Side-chain substitutions in a minibinder against a Clostridium DUF35 protein

The target is a DUF35 domain-containing protein from Clostridium, or possibly one domain of it: MKRLLYCLNCKKIFPHQDNCPYCNNDKVKNLDIATSVNVIGTKLKGKVLRIKDNSVSLLITNPDTKDKYIKDYTSEKLKKIL

The starting binder is a helical miniprotein of 91 residues: SEDEEMLKDLAEVKLHSESDMQKLFELIVAFIYKLAEKGKPRLIRQLVGIFGKVAGDFVKENPEFLKTFEALYAKLKKVAAEAIKIAEKNQ

Computed backbone of the complex, before any changes:
Amino acid sequence: MKRLLYCLNCKKIFPHQDNCPYCNNDKVKNLDIATSVNVIGTKLKGKVLRIKDNSVSLLITNPDTKDKYIKDYTSEKLKKIL
Amino acid sequence: SEDEEMLKDLAEVKLHSESDMQKLFELIVAFIYKLAEKGKPRLIRQLVGIFGKVAGDFVKENPEFLKTFEALYAKLKKVAAEAIKIAEKNQ
């Protein structure tokens, strides 16, 4: 089973492993469809529509125009929104 | 629900290419199977309608893709019919 996790401490997203590879915290959860995420380094927010290996399809709302579109990101470009 | 809010967002998506339309089809099929597992046949029916509207609007502006749209929509209806049977068992 190939799945993505997020760290409850730093909210970064990564492939399945026991501890967060960024902060070594052991409190991790599955990244599921409909989870809200941010594109790191931007104001873009989206909802997880599909996960395939390390690729995440996001349903994004443009914060200015409110237009909605779908775009793929690799997991390291994303973080979980509280 | 989170599922219902995601459907509302999907209904507002704009497509800019045939590739976008094929991608939306694949993502909706994946979402349909998730809704079937959750026992939500009503939301499966709504997703079929959402594809018809969103992709249909794209095809109105880009009529050269009408045959592709009709093929995808027909396939989606078949997938949804099977998924609804599963969803009803899981209610």

The site lies mostly on the target's strands. It offers a hydrophobic surface made of Ile33, Ala34, Leu49, Leu59 and Ile70, together with the charged side chains of Lys47, Arg50, Lys68 and Asp72. The binder meets it with its first two helices and the loop between them.

Every structure and change in binding described here is a computed prediction, and none has been measured. Each mutant is made from, and compared with, the parent sequence, meaning the best design so far.

The Leu10Arg mutant probably binds less strongly than the parent sequence. Leu10, in the binder's first helix, rests against target Leu49 and Leu59, whereas the arginine version cannot be placed reliably on the target. A charged group is presumably costly to bury between two leucines.

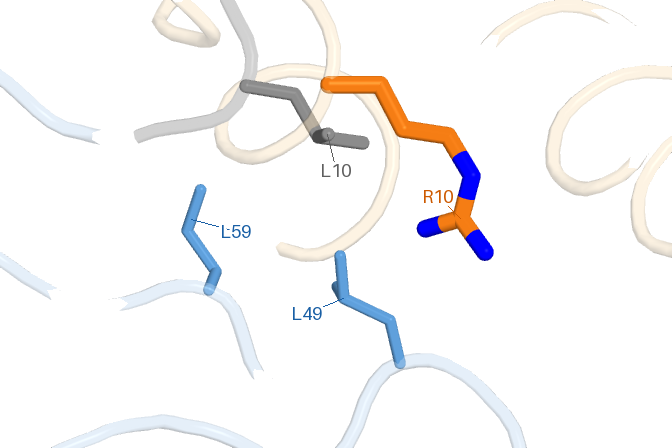
Leu10Arg beside target Leu49 and Leu59, with the old side chain in gray, the new one in orange and target residues in blue. Only one of the repeated predictions is pictured each time, with dashes for its possible hydrogen bonds; the text goes by what most predictions agree on, which may be fewer bonds.

For Asp9Arg, the predicted result is a loss of binding. Asp9, also in the first helix, forms a salt bridge with target Lys47 and lies against Leu59 and Lys68. The mutant yields no dependable complex, plausibly because it trades that attraction for a positive charge near two lysines.

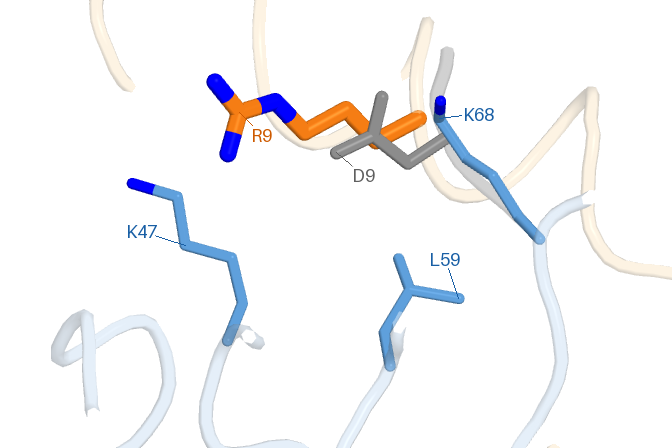
Asp9Arg with target Lys47, Leu59 and Lys68.

The Asp9Trp mutant should bind the target less avidly than the parent sequence. Its bound arrangement is also uncertain. Tryptophan cannot replace the salt bridge to target Lys47, and its large ring may crowd the site, so charge and size could both matter.

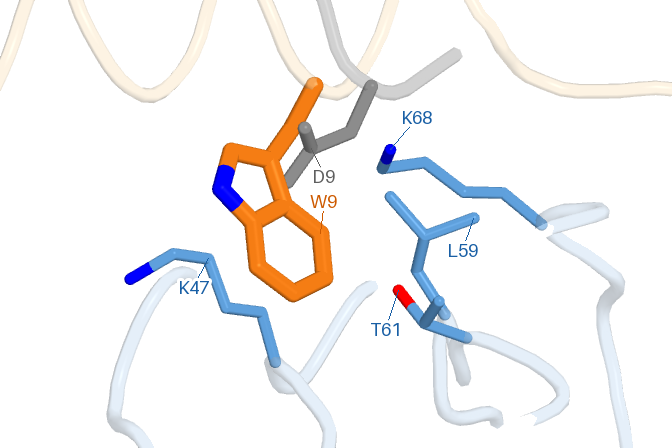
Asp9Trp with target Lys47, Leu59, Thr61 and Lys68.

The double mutant Asp9Glu and Tyr33Lys is predicted to be about as effective a binder as the parent sequence. Glu9 keeps the salt bridge to target Lys47 and the contacts with Leu59 and Lys68, although binder Leu10 loses its contact with Leu59. Binder position 33, in the second helix, has no stable partner before or after. An acid of either length seems acceptable at position 9, but a tie leaves the parent sequence unchanged.

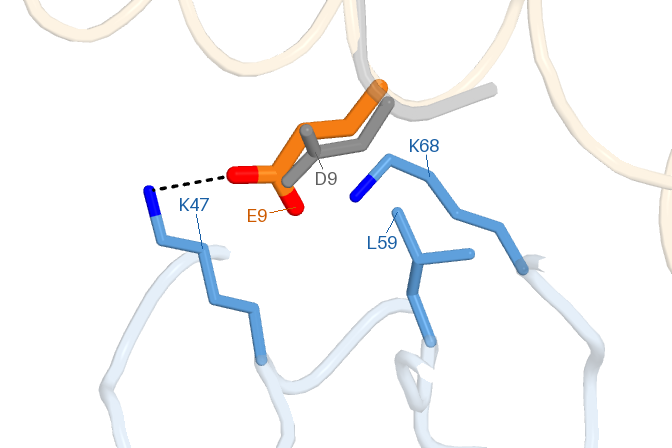
Asp9Glu with target Lys47, Leu59 and Lys68.

The likely effect of Glu12Asp with Lys23Glu is that binding gets neither stronger nor weaker. In the first helix, the shorter Asp12 still touches target Lys68 but loses the salt bridge to it. In the second, Lys23 pairs with target Asp72, whereas Glu23 sets a like charge beside it. A new salt bridge from binder Lys14 to target Asp67 may offset these costs. Neither substitution is kept.

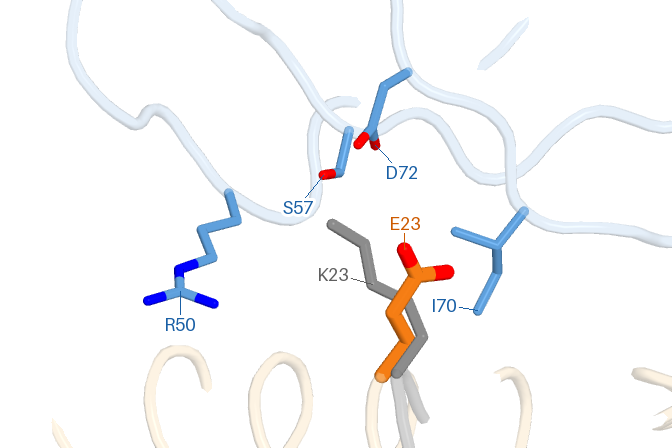
Lys23Glu with target Arg50, Ser57, Ile70 and Asp72.

The Glu5Asp mutant probably binds about as strongly as the parent sequence. Either acid at this first-helix position only grazes target Lys47, so shortening the side chain while keeping its charge appears to disturb little. Glu5 stays.

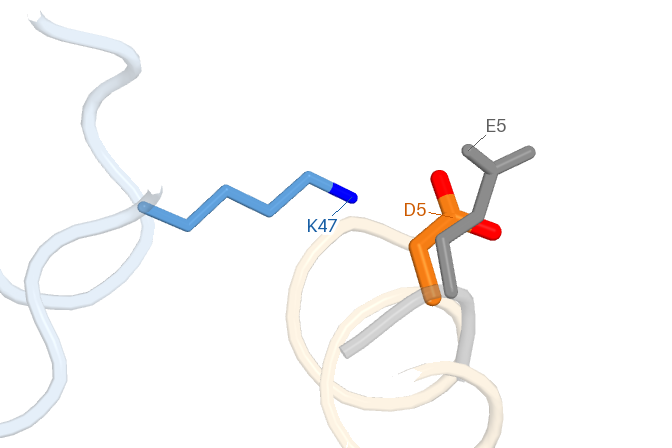
Glu5Asp with target Lys47.

For Met6Val with Leu10Gln, the computed result is a loss of binding. In the parent's first helix, Met6 covers target Ala34, Lys47 and Leu49, while Leu10 covers Leu49 and Leu59. The mutant has no trustworthy bound model. Valine has less reach and glutamine is polar, so either could weaken the hydrophobic packing, and their effects cannot be separated.

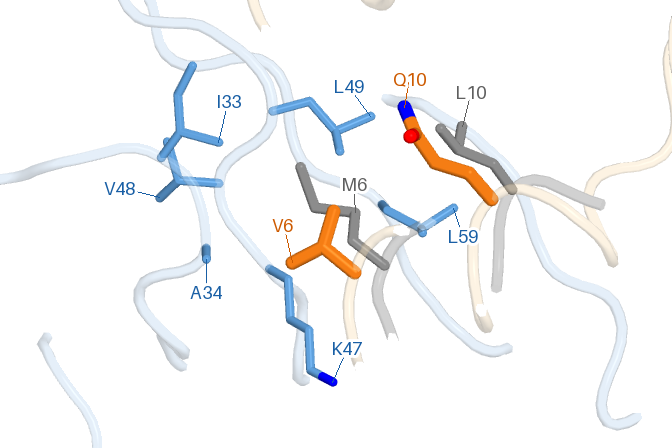
Met6Val and Leu10Gln with target Ile33, Ala34, Lys47, Val48, Leu49 and Leu59.

The mutant carrying Gln22Glu and Lys34Val should bind far more avidly than the parent sequence. Both positions are in the second helix. Residue 22 makes no lasting target contact in either form, and residue 34 leans on target Ile33 in both, so the contacts do not explain the gain. Valine may suit an isoleucine neighbor better, and a more negative binder may suit this basic site, but neither substitution can be credited alone. Both enter the parent sequence.

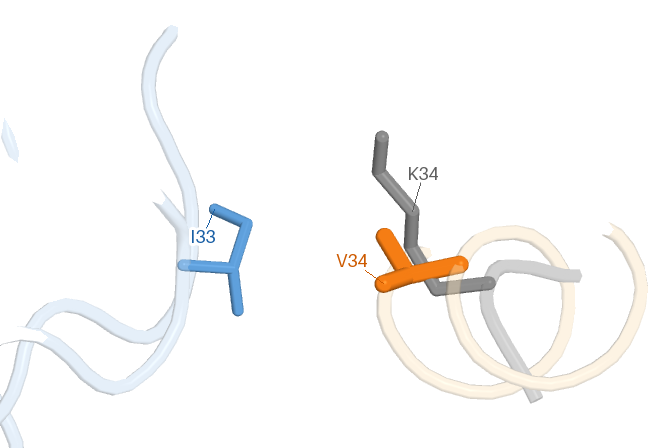
Lys34Val with target Ile33.

As a mutant of this new parent sequence, Glu12Arg is expected to be a weaker binder. Glu12 forms a salt bridge with target Lys68, whereas Arg12 only brushes Lys66 and Lys68. Binder Met6 and Val13, which both touch target Leu59 in this parent, also lose that contact. Since aspartate is tolerated here in an earlier double mutant without the bridge, the trouble may be the positive charge or added bulk near the lysines.

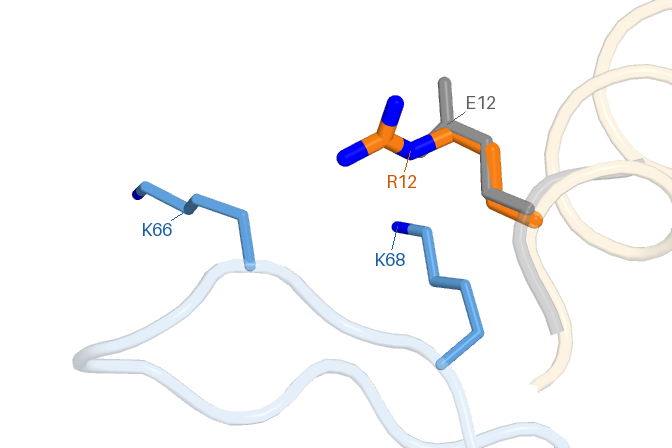
Glu12Arg with target Lys66 and Lys68.

The likely effect of Leu27His is that binding stays about the same. Leu27, in the second helix, contacts target Leu49, Arg50, Ser57 and Ile70. His27 instead meets Ile33 and Leu49 and forms a hydrogen bond to the Leu49 backbone. Elsewhere, binder Val13 gains target Tyr69 and Ile70, and binder Asp20 gains Ile70, while binder Met6 and Leu10 leave Leu49 and Met6 also leaves Leu59. The gains and losses seem to cancel, and the substitution is not kept.

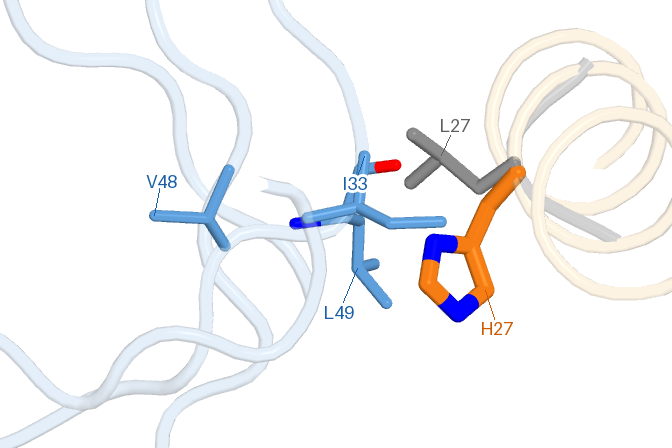
Leu27His with target Ile33, Val48 and Leu49, the old binder superimposed on the new pose.

The Leu10Ala and Leu72Met double mutant probably binds far less strongly. Where Leu10 sits against target Leu49 and Leu59, Ala10 scarcely reaches Leu59. Binder Met6 loses both leucines and Val13 loses Leu59, although Val13 gains target Tyr69 and Ile70 and binder Glu26 gains target Arg50. Binder position 72, in the fourth helix, has no consistent target contact either way. Lost packing at position 10 is the simpler explanation, though an effect of Met72 on the fold is not excluded.

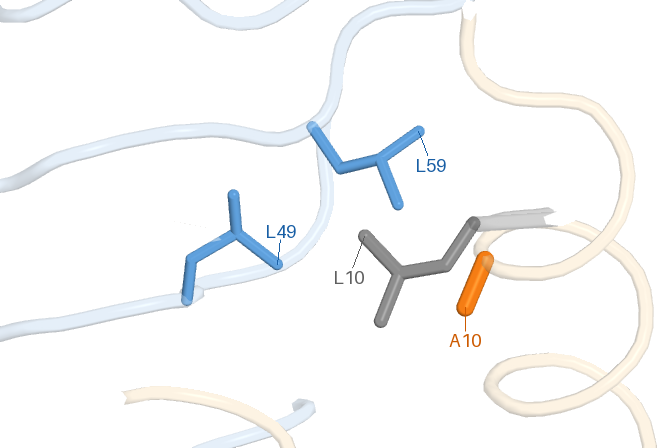
Leu10Ala with target Leu49 and Leu59.

For Asp9Glu with Val13Ala, the predicted result is a large loss of binding. In this parent, Asp9 pairs with both target Lys47 and Lys68, and Val13, in the binder's loop, rests on target Leu59. No reliable complex emerges for the mutant. The earlier tolerance of Glu9 casts suspicion on the smaller hydrophobic surface of Ala13, but that comparison involves a different parent and a different second substitution.

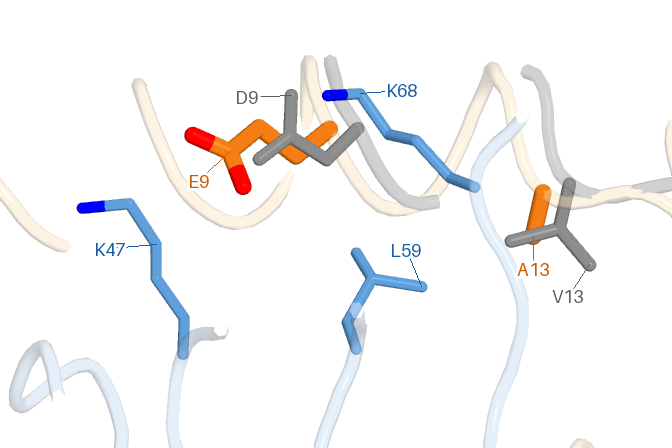
Asp9Glu and Val13Ala with target Lys47, Leu59 and Lys68.

The mutant carrying Glu5Val and Val34Met should bind far less avidly. Glu5 forms a salt bridge with target Lys47 in this parent, and Val5 hardly touches that lysine. Met34 fails to hold the contact that Val34 makes with target Ile33, and binder Met6, Leu10 and Val13 all come away from target Leu59. Each substitution removes an interaction, so either or both may be responsible.

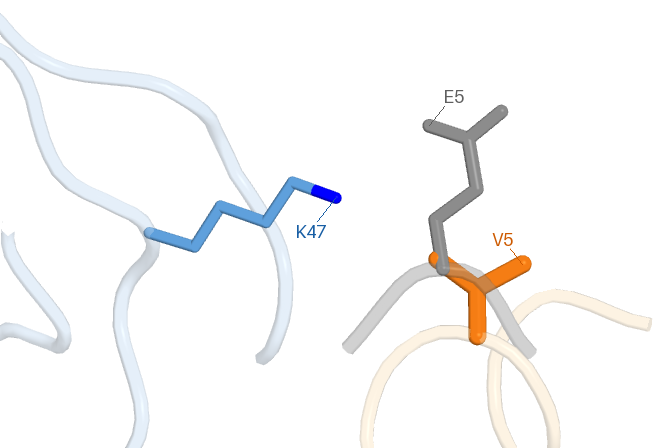
Glu5Val with target Lys47.

The Phe31Trp mutant is predicted to be a weaker binder than the parent sequence. Phe31, in the second helix, lies against target Ile33 and Leu49. Trp31 keeps Ile33 but exchanges the Leu49 packing for a hydrogen bond to its backbone. Binder Met6, Leu10 and Val13 all lose target Leu59, while Val13 gains target Ile70 and binder Lys14 pairs with target Asp67. The larger ring may shift the binder, costing more in packing than the new contacts return.

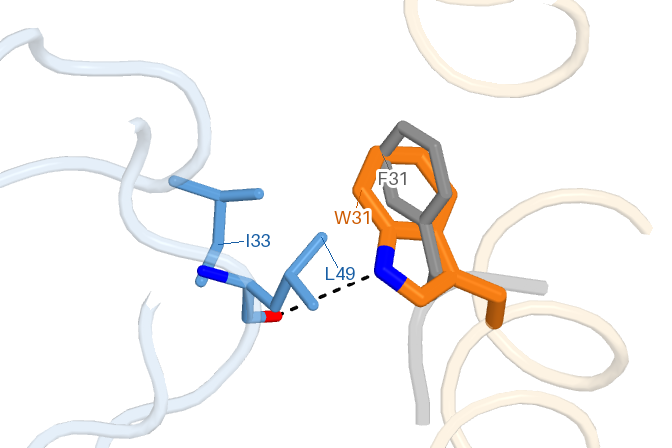
Phe31Trp with target Ile33 and Leu49.

The likely effect of Lys14Ile is that binding gets much weaker. Lys14, in the loop, makes only glancing contact with target Lys68 in this parent, and the mutant cannot be positioned with confidence, so the contacts explain little. In the starting design, however, these two residues share a hydrogen bond between their backbones. A hydrophobic, beta-branched residue may disfavor the loop shape that fits against the target strand.

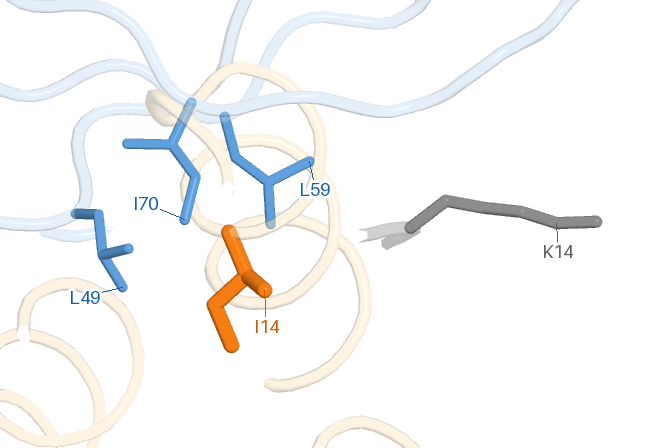
Lys14Ile with target Leu49, Leu59 and Ile70, the mutant superimposed on the earlier design's pose.

The Leu27Phe mutant probably binds far more strongly. Leucine's contacts with target Leu49, Arg50, Ser57 and Ile70 give way to a ring set against Ile33, Ala34 and Leu49. As with histidine, binder Val13 gains target Tyr69 and Ile70, binder Asp20 gains Ile70, and binder Met6 and Leu10 give up Leu49, with Met6 also leaving Leu59. Because histidine produces the same rearrangement without a gain, the advantage plausibly comes from a fully nonpolar ring on a nonpolar patch. Phe27 joins the parent sequence.

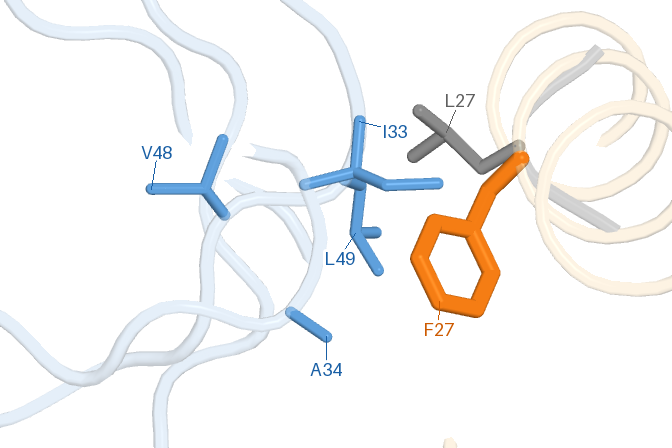
Leu27Phe with target Ile33, Ala34, Val48 and Leu49, the old binder superimposed on the new pose.

For Phe27Trp, the computed result is a large loss of binding relative to this parent sequence. Phe27 fits against target Ile33, Ala34 and Leu49, while the tryptophan version finds no convincing placement. Aromatic character is apparently not enough, and the double ring may exceed the available space.

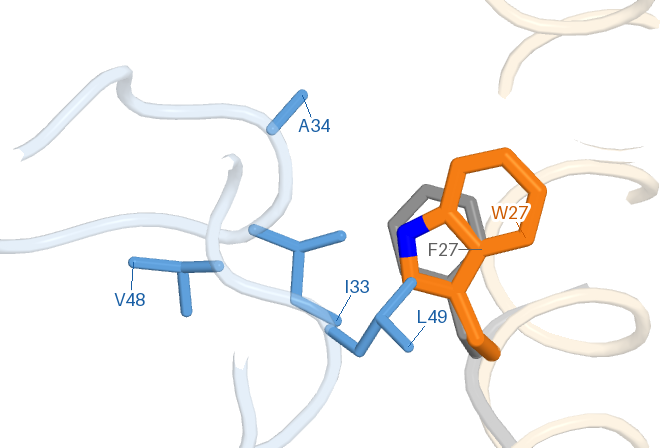
Phe27Trp with target Ile33, Ala34, Val48 and Leu49.

The Lys14Gln mutant should bind much as the parent sequence does. Both lysine and glutamine make the main-chain hydrogen bond to target Lys68. Together with the isoleucine result, this suggests that the loop can spare the positive charge but prefers a flexible, polar side chain. The parent keeps Lys14.

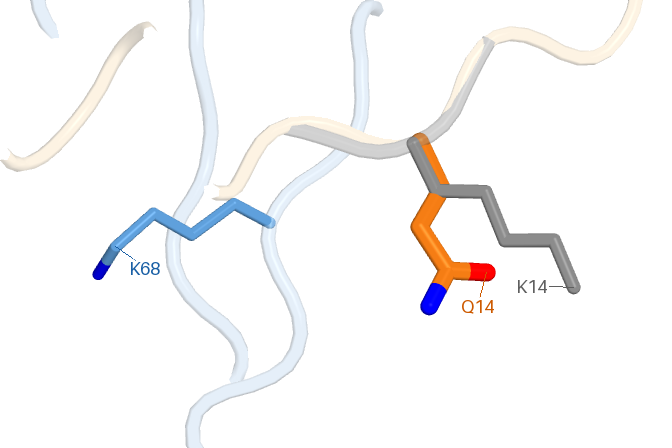
Lys14Gln with target Lys68.

The best design overall carries Gln22Glu, Leu27Phe and Lys34Val, has a confidently modelled interface, and is predicted to bind far better than the start: SEDEEMLKDLAEVKLHSESDMEKLFEFIVAFIYVLAEKGKPRLIRQLVGIFGKVAGDFVKENPEFLKTFEALYAKLKKVAAEAIKIAEKNQ

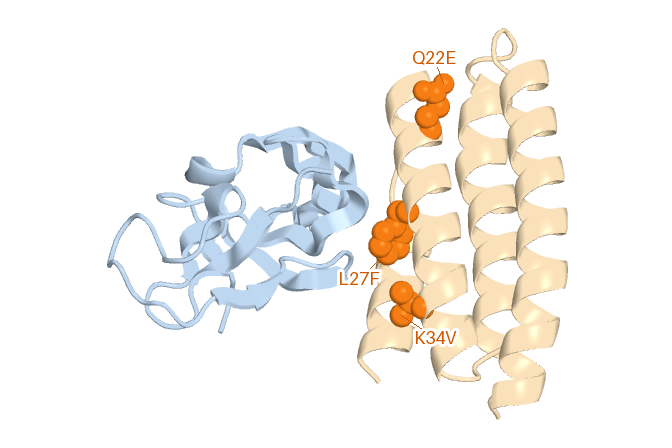
The whole final complex, with the target in pale blue, the binder in pale orange and the side chains that differ from the start as orange spheres.

Against this target, the predictions favor hydrophobic side chains of well-matched size. Binder Phe27 covers target Ile33, Ala34 and Leu49, binder Leu10 covers Leu59, binder Met6 lies on Ala34 and Lys47, and binder Val13 lies along Lys68, Tyr69 and Ile70. Phenylalanine is preferred to tryptophan at binder position 31. Glu22 and Val34 are favored as a pair, although neither is a steady contact in the final complex.

Around this packing, the predictions favor acids at binder positions 9 and 12, and perhaps 5, facing target Lys47 and Lys68, with lysine or glutamine at position 14, where the backbone does the bonding. Binder Glu26 pairs with target Arg50 and binder Lys23 with target Asp72, though the former is untested and the latter appears dispensable in the starting design. The changes to avoid are arginine at binder positions 9 or 12, tryptophan at 9, 27 or 31, isoleucine at 14, and a charged side chain at 10, where small or polar ones are also suspect.